User: The target is protein-L-isoaspartate carboxylmethyltransferase from Microbacterium.

Target sequence: MPMPYRSSALLEAWLAEFTTDHALGGLVRVIPQDGTLGEDTGLIVFPLGGGTTSVYIEPVAVGDFRWRIHFEPREQEAVMSSAQVHAMAAELEMSAALCDFIEAKSAEHIAATKTA

Starting nanobody, numbered sequentially along the chain: QVQLQESGGGLVQAGGSLRLSCAASERDPSIKAMGWFRQGPGKEREFAAAIRLSNGNTYYADSVKGRFTISRDNDKNTVYLQMNSLKPDDTAVYYCAADTSVLKPAMGIDEGLAYWGQGTQVTVSS

The two are predicted to dock like this:
Amino acid sequence: MPMPYRSSALLEAWLAEFTTDHALGGLVRVIPQDGTLGEDTGLIVFPLGGGTTSVYIEPVAVGDFRWRIHFEPREQEAVMSSAQVHAMAAELEMSAALCDFIEAKSAEHIAATKTA
Amino acid sequence: QVQLQESGGGLVQAGGSLRLSCAASERDPSIKAMGWFRQGPGKEREFAAAIRLSNGNTYYADSVKGRFTISRDNDKNTVYLQMNSLKPDDTAVYYCAADTSVLKPAMGIDEGLAYWGQGTQVTVSS
């Protein structure tokens, strides 16, 4: 059974909604994924530690409302002050909050398209 | 060290098709994505397509969407680029690349990628 499509435009709208209540720092953005016609959603990029750690958020599977946060390995040792580490802790909390929000929006979106 | 070997290039008439292959010399589980970049005459190297090895998700440059399909062999460390409806503007050296990052190939970033093939020439005549 085909699952509802979550376009990059829809993800951008959800990000905009999230930022009305949360100050997103840095370069949070959507990277579209394109199989044949974007049958799944894009990657949401959330850089950590001033970009020293690359993080992206994507769905578990096509049509799944659950999302997972992926931490890519660093190429170089990261050396940070305690202040930088405190800032990164806030970024981590924000990434979890964003993931929770996108999951809720995904569940609502999937439910709405099934009744249509 | 992983080495990448491209094959399948050649001369084809406009509207034709070619299938490129890129074989990795060994399985390396740290490689998360593989893809294709291309460099046409007098142009900068540009992203064409990438595939994430863990789940098969694909990423395409706008210039090739709908005409090119990247895929992989689940039993081997080989990726393919099926190129259909070829145009003279597709003439380029096509490079296979691989990286431990999902994001660099998906973002079309060609700097700092861990492994590159030597390239294979594709020429599309009118």

All structures and binding outcomes here are computed predictions, not assay results.

Would a binder with L to G at position 103 and A to G at position 106 be a stronger or a weaker candidate?

Advisor: Far weaker, by prediction, so the starting design remains the incumbent. In CDR3, L103 rests against target V45, S54, Y56 and E72, and its backbone hydrogen-bonds to E72. Binder A106 only grazes target I31 and L43. The variant cannot be placed reliably, perhaps because glycines remove nonpolar surface and loosen the loop.

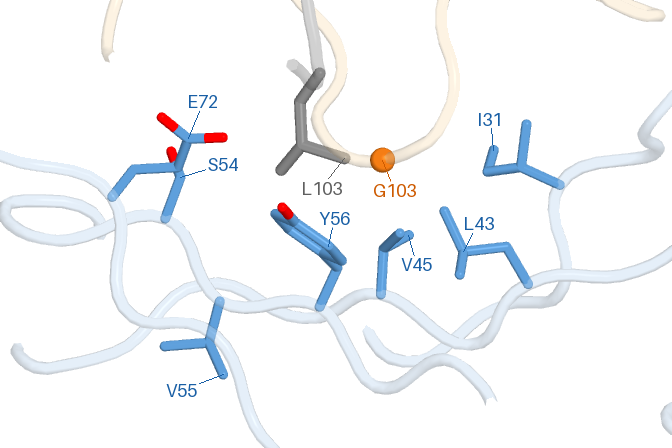
L to G at position 103 near target V45, S54, Y56 and E72, with the old side chain gray, the new residue orange and target residues blue. Only one of the repeated predictions is pictured each time, with dashes for its possible hydrogen bonds; only those that persist from model to model count as bonds in the text.

User: Suppose R to L at position 52 and L to A at position 103 are introduced. What happens to binding?

Advisor: It is predicted to weaken, and neither is kept. Binder R52, in CDR2, hydrogen-bonds to target Y56 and forms a salt bridge with E58. A leucine side chain can do neither, and alanine offers less packing surface than L103. With no dependable model of this complex, either loss could be responsible.

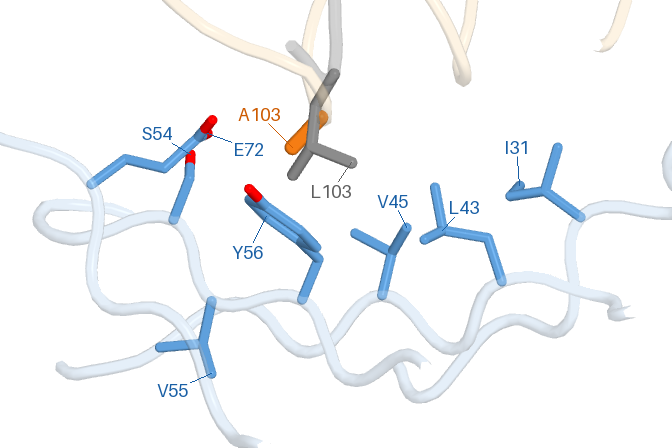
L to A at position 103, near target V45, S54 and Y56.

User: Does N to Y at position 57, with T to K at position 100, do anything to binding at all?

Advisor: Yes, it strengthens predicted binding, and this becomes the incumbent. Binder N57 touches and hydrogen-bonds to target Q33. Tyrosine gives up that bond but lies across target Q33, G35 and T36, while binder Y60 leaves target D34. Neither residue at position 100 makes a steady contact, so the ring's broader coverage is the likelier cause, though the trial does not isolate it.

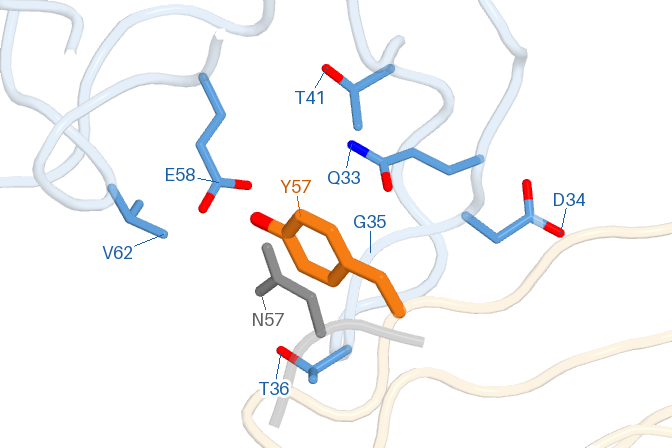
N to Y at position 57, beside target Q33, G35 and T36.

User: Would Y to N at position 57 with M to W at position 107 make a stronger or a weaker candidate?

Advisor: Much weaker, the prediction suggests, so the incumbent stays. The binder loses its ring over target Q33, G35 and T36, and flexible M107, which sits against target I31, becomes bulky and rigid. Crowding is plausible, but the variant's placement is too uncertain to tell.

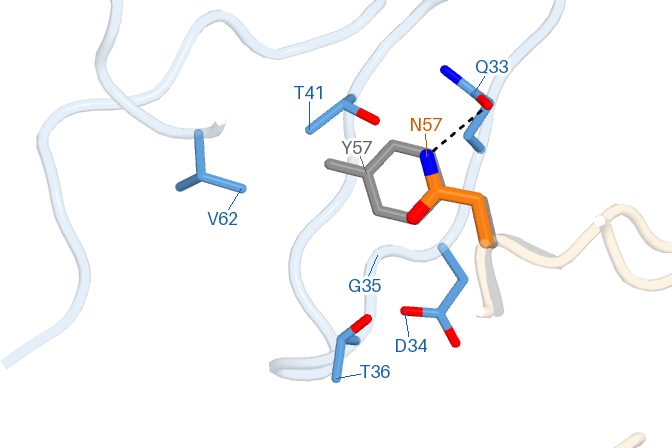
Y to N at position 57, near target Q33, G35 and T36.

User: Suppose the binder takes L to P at position 103 and G to T at position 112. What follows?

Advisor: Binding is expected to weaken sharply, and both are dropped. Proline restricts the backbone and has no amide hydrogen, which may disrupt the bond to target E72 along with leucine's packing. Binder G112 only brushes target E75, and without a trustworthy pose, threonine's effect is unclear.

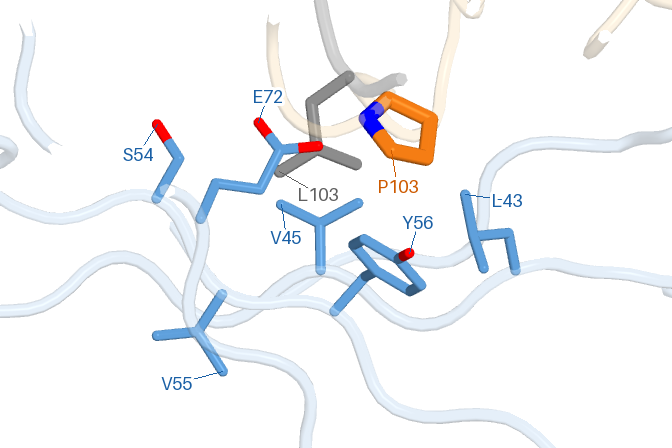
L to P at position 103, laid onto the earlier design's pose near target V45, Y56 and E72.

User: Do T to D at position 58 and L to Y at position 103 affect binding?

Advisor: Yes, they greatly weaken it in the prediction, so the incumbent holds. Binder D58 keeps the backbone bond to target D34 but now presses against that residue, bringing like charges together. Binder Y103 retains target V45, S54 and the backbone bond to E72, and reaches V55, but stops packing against Y56 and E72. Binder R52 also loses its bond to target Y56, while M107 gains target R29. Repulsion and an ill-fitting ring may both contribute.

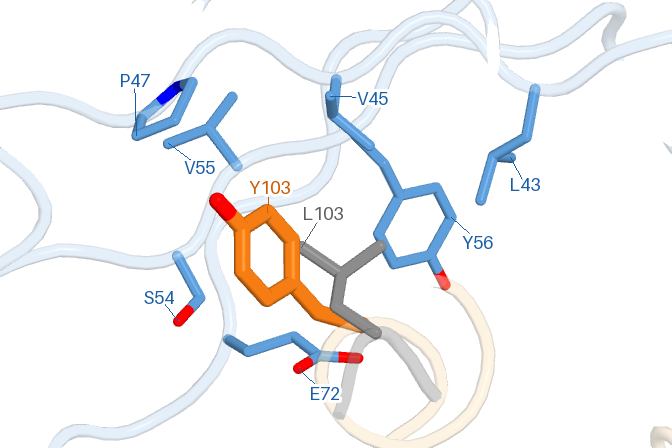
L to Y at position 103, among target V45, S54, V55 and Y56.

User: Would R to N at position 52 with Y to L at position 57 be stronger or weaker?

Advisor: Far weaker, as computed, and neither carries forward. Asparagine cannot replace the salt bridge to target E58, and leucine lacks the flat face that covers target Q33, G35 and T36. These are inferences from the old contacts, since no clear binding arrangement emerges.

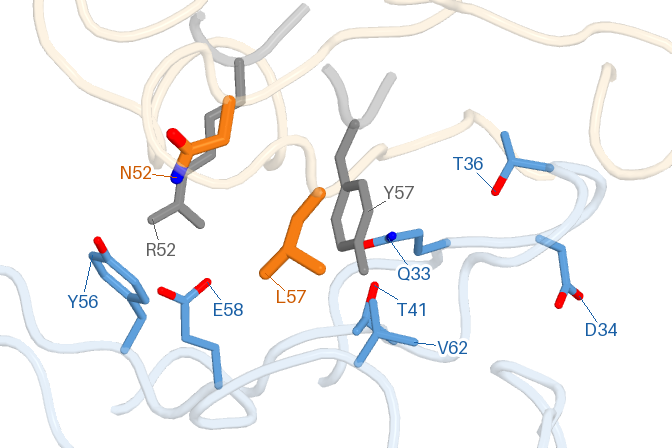
R to N at position 52 and Y to L at position 57, near target Q33, Y56 and E58.

User: Suppose K to R at position 32 and V to I at position 102 go in. What happens?

Advisor: Predicted binding improves, making this the incumbent. In CDR1, K32 has no steady partner, whereas arginine's broad charged group hydrogen-bonds to target Y56 and forms a salt bridge with E72. Binder I102 keeps valine's backbone bond to target E72 and, being slightly larger, adds packing against Y56. Either substitution could supply the gain.

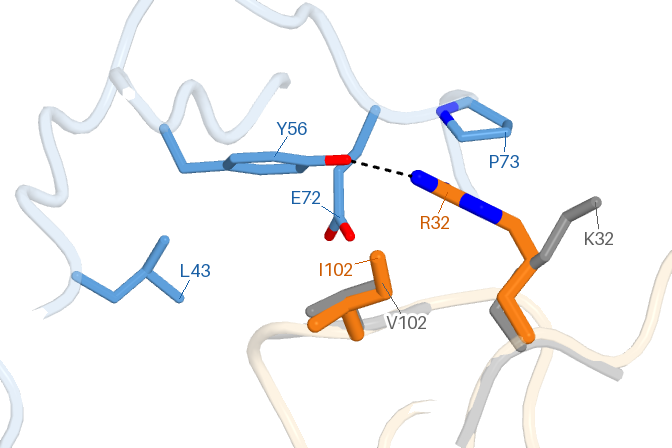
K to R at position 32 and V to I at position 102, beside target Y56 and E72.

User: Does S to I at position 101, with P to L at position 105, do anything?

Advisor: Yes, it greatly strengthens modelled binding, and both join the incumbent. Binder position 101 trades a hydrogen bond to target E72 for packing against E75, and binder L103 stops packing against E72. Position 105 has no steady contact before or after. Isoleucine may suit the nonpolar stem of glutamate, or removing proline may relax CDR3, but the contacts alone hardly explain so large a gain.

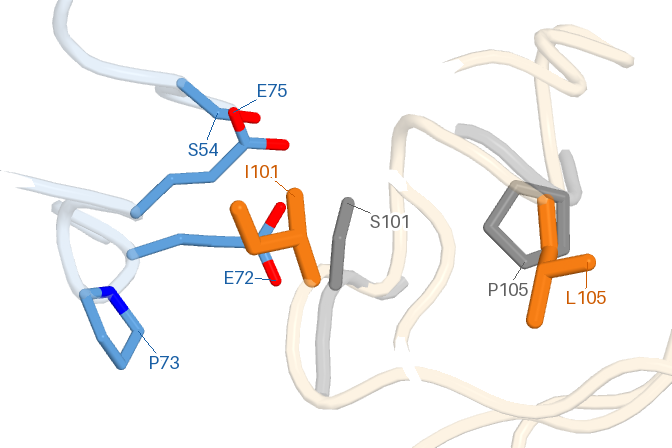
S to I at position 101 and P to L at position 105, near target E72 and E75.

User: Would R to K at position 32 with I to S at position 101 be a stronger or a weaker candidate?

Advisor: Much weaker, by prediction, so both reversions are discarded. Lysine loses arginine's bonds to target Y56 and E72, and serine exchanges packing against target E75 for a bond to E72. Binder L103 regains packing with target E72, but binder R52 loses target Q33, and binder N55 and Y57 lose target T36. Binder L105 is still present, so it apparently cannot sustain the improvement alone.

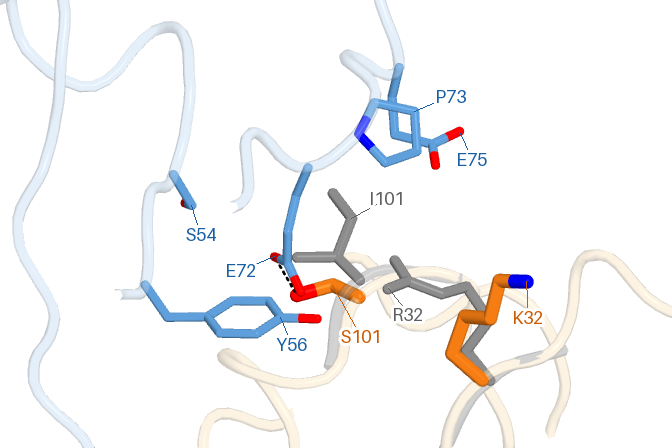
R to K at position 32 and I to S at position 101, near target Y56, E72 and E75.

User: Suppose R to K at position 52 accompanies L to Y at position 103. How does binding respond?

Advisor: It is predicted to fall steeply, leaving the incumbent unchanged. Lysine keeps the salt bridge to target E58 but hydrogen-bonds to Y56 instead of Q33. Tyrosine keeps the backbone bond to target E72 but leans on S54 instead of V45 and Y56. Binder I102 gains packing with target E72, while binder N55 and I101 lose target T36 and E75, respectively. Both Y103 variants lose that position's packing against target Y56, suggesting that leucine fits these strands better.

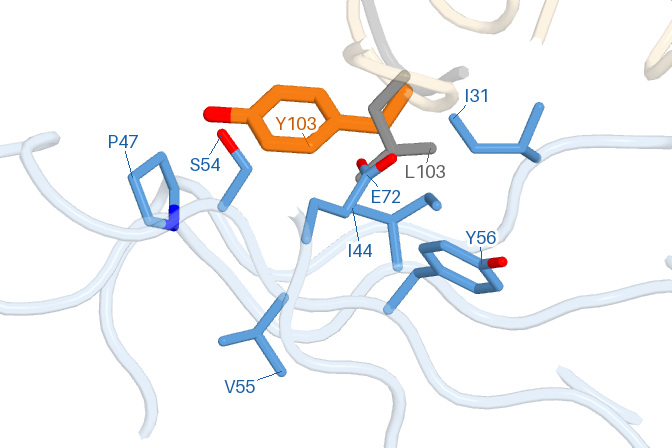
L to Y at position 103, near target S54, Y56 and E72.

User: Do R to D at position 32 and Y to K at position 57 change binding at all?

Advisor: Yes, computed binding is far weaker, and neither is kept. Aspartate puts a negative charge where arginine pairs with target E72, and lysine removes the ring from target Q33, G35 and T36. Both seem unfavorable, though the variant has no reliable pose to confirm it.

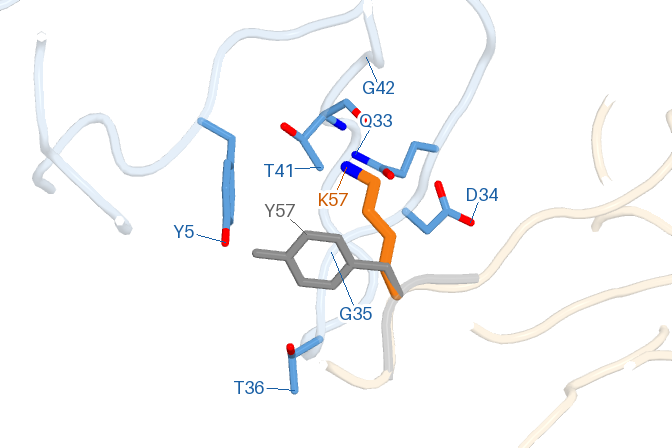
Y to K at position 57, laid onto the earlier design's pose near target Q33, G35 and T36.

User: Would R to Y at position 32 with T to S at position 58 be stronger or weaker?

Advisor: Neither; it is predicted to be about equivalent, and the incumbent stays. Serine preserves the backbone bond to target D34, which binder Y60 now touches. Binder Y32 loses arginine's bonds to target Y56 and E72 and finds no steady replacement. Those bonds may therefore be dispensable, unless the changes around target D34 compensate.

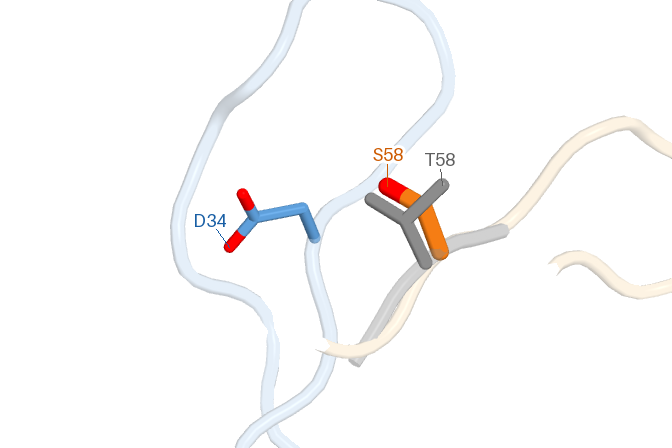
T to S at position 58, beside target D34.

User: Suppose I to P at position 101 and A to S at position 106 are introduced. What happens?

Advisor: Binding is expected to weaken greatly, so both are set aside. Proline rests against target E72 instead of E75, while binder position 106 still only skims target I31. Binder R32 and K65 lose their salt bridges to target E72 and D34, respectively, and binder Y57 loses target T36. Proline may reshape CDR3 enough to shift the whole interface.

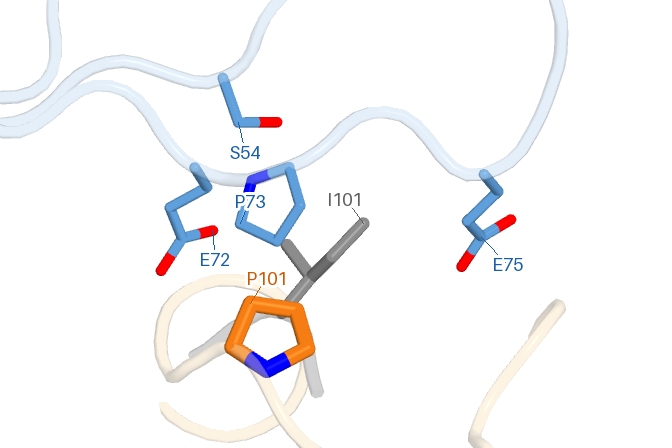
I to P at position 101, near target E72, P73 and E75.

User: Does I to Y at position 102, with K to T at position 104, make any difference?

Advisor: Yes, predicted binding is much weaker, and the incumbent holds. Binder I102 lies against target Y56 with its backbone bonded to E72, where tyrosine may be too large. Threonine cannot keep binder K104's salt bridge to target E75. The new complex is too uncertain to show which matters more.

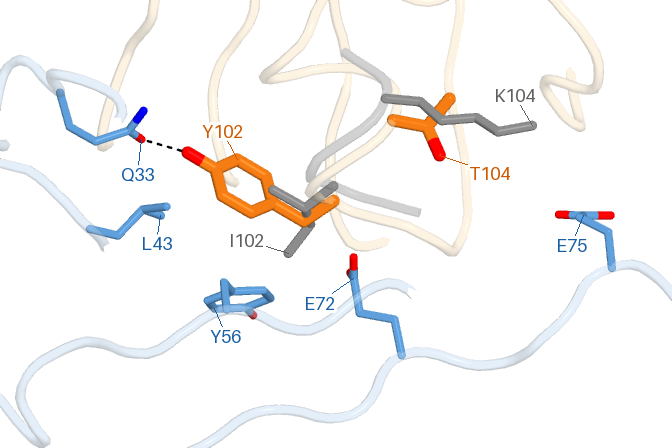
I to Y at position 102 and K to T at position 104, near target Y56, E72 and E75.

User: Would T to V at position 58 with Y to H at position 59 give a stronger or a weaker candidate?

Advisor: Weaker, as modelled, so neither is adopted. Valine keeps the backbone bond to target D34, packs against it and adds a backbone bond to G35. Histidine still touches target Q33 but hydrogen-bonds to D34 and the P32 backbone instead. Binder Y60 and K100 gain contacts with target D34 and E75, while binder R52 and N55 lose bonds to target Q33 and T36. The contacts do not clearly explain the decline.

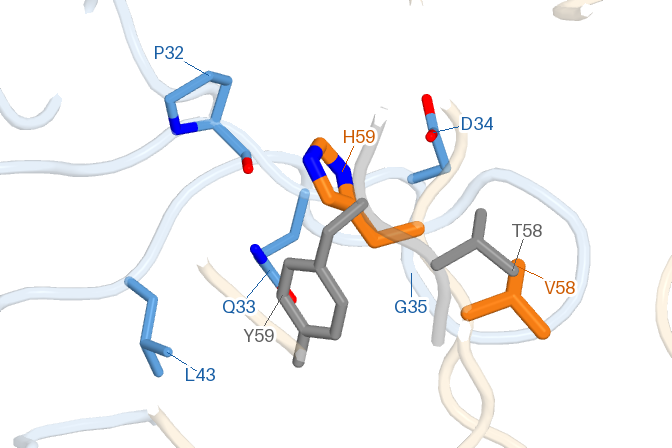
T to V at position 58 and Y to H at position 59, beside target P32, Q33, D34 and G35.

User: Which design comes out best, and what does this target want from a binder?

Advisor: The incumbent from trial 9 is best, with far stronger predicted binding than the start. It carries R32, Y57, K100, I101, I102 and L105.

Its sequence is: QVQLQESGGGLVQAGGSLRLSCAASERDPSIRAMGWFRQGPGKEREFAAAIRLSNGYTYYADSVKGRFTISRDNDKNTVYLQMNSLKPDDTAVYYCAADKIILKLAMGIDEGLAYWGQGTQVTVSS

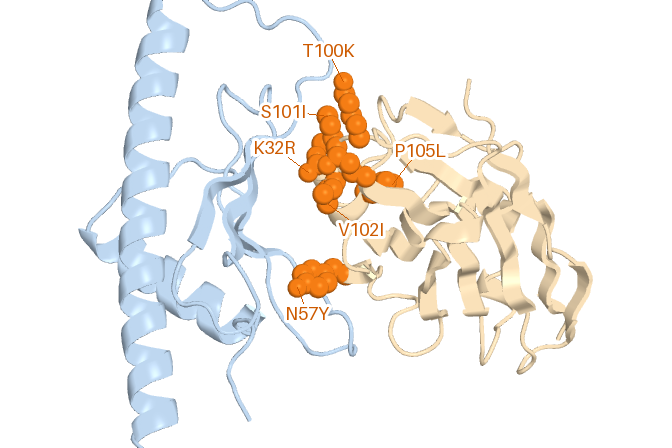
The whole final complex, with the target pale blue, the binder pale orange and side chains that differ from the start as orange spheres.

The predictions favor aliphatic side chains in the binder's CDR3: I101 against target E75, I102 against Y56, and L103 against V45 and Y56, with the backbones of 102 and 103 bonded to target E72. Binder M107 covers target I31, and K100 reaches target P73 and R74. Along the target loop from Q33 to T36, they favor tyrosines at binder positions 57 and 59 and backbone bonds from 55 and 58, with threonine or serine apparently acceptable at 58. Positive binder residues meet the target's acids: R52 with E58, K65 with D34, K104 with E75, and the seemingly replaceable R32 with E72.

Because the substitutions come in pairs, individual preferences remain inferences. With that caution, the predictions favor keeping binder R52, Y57, K104 and L103, and avoiding proline at 101 or 103, aspartate at 32 or 58, and large aromatic rings at 102, 103 or 107.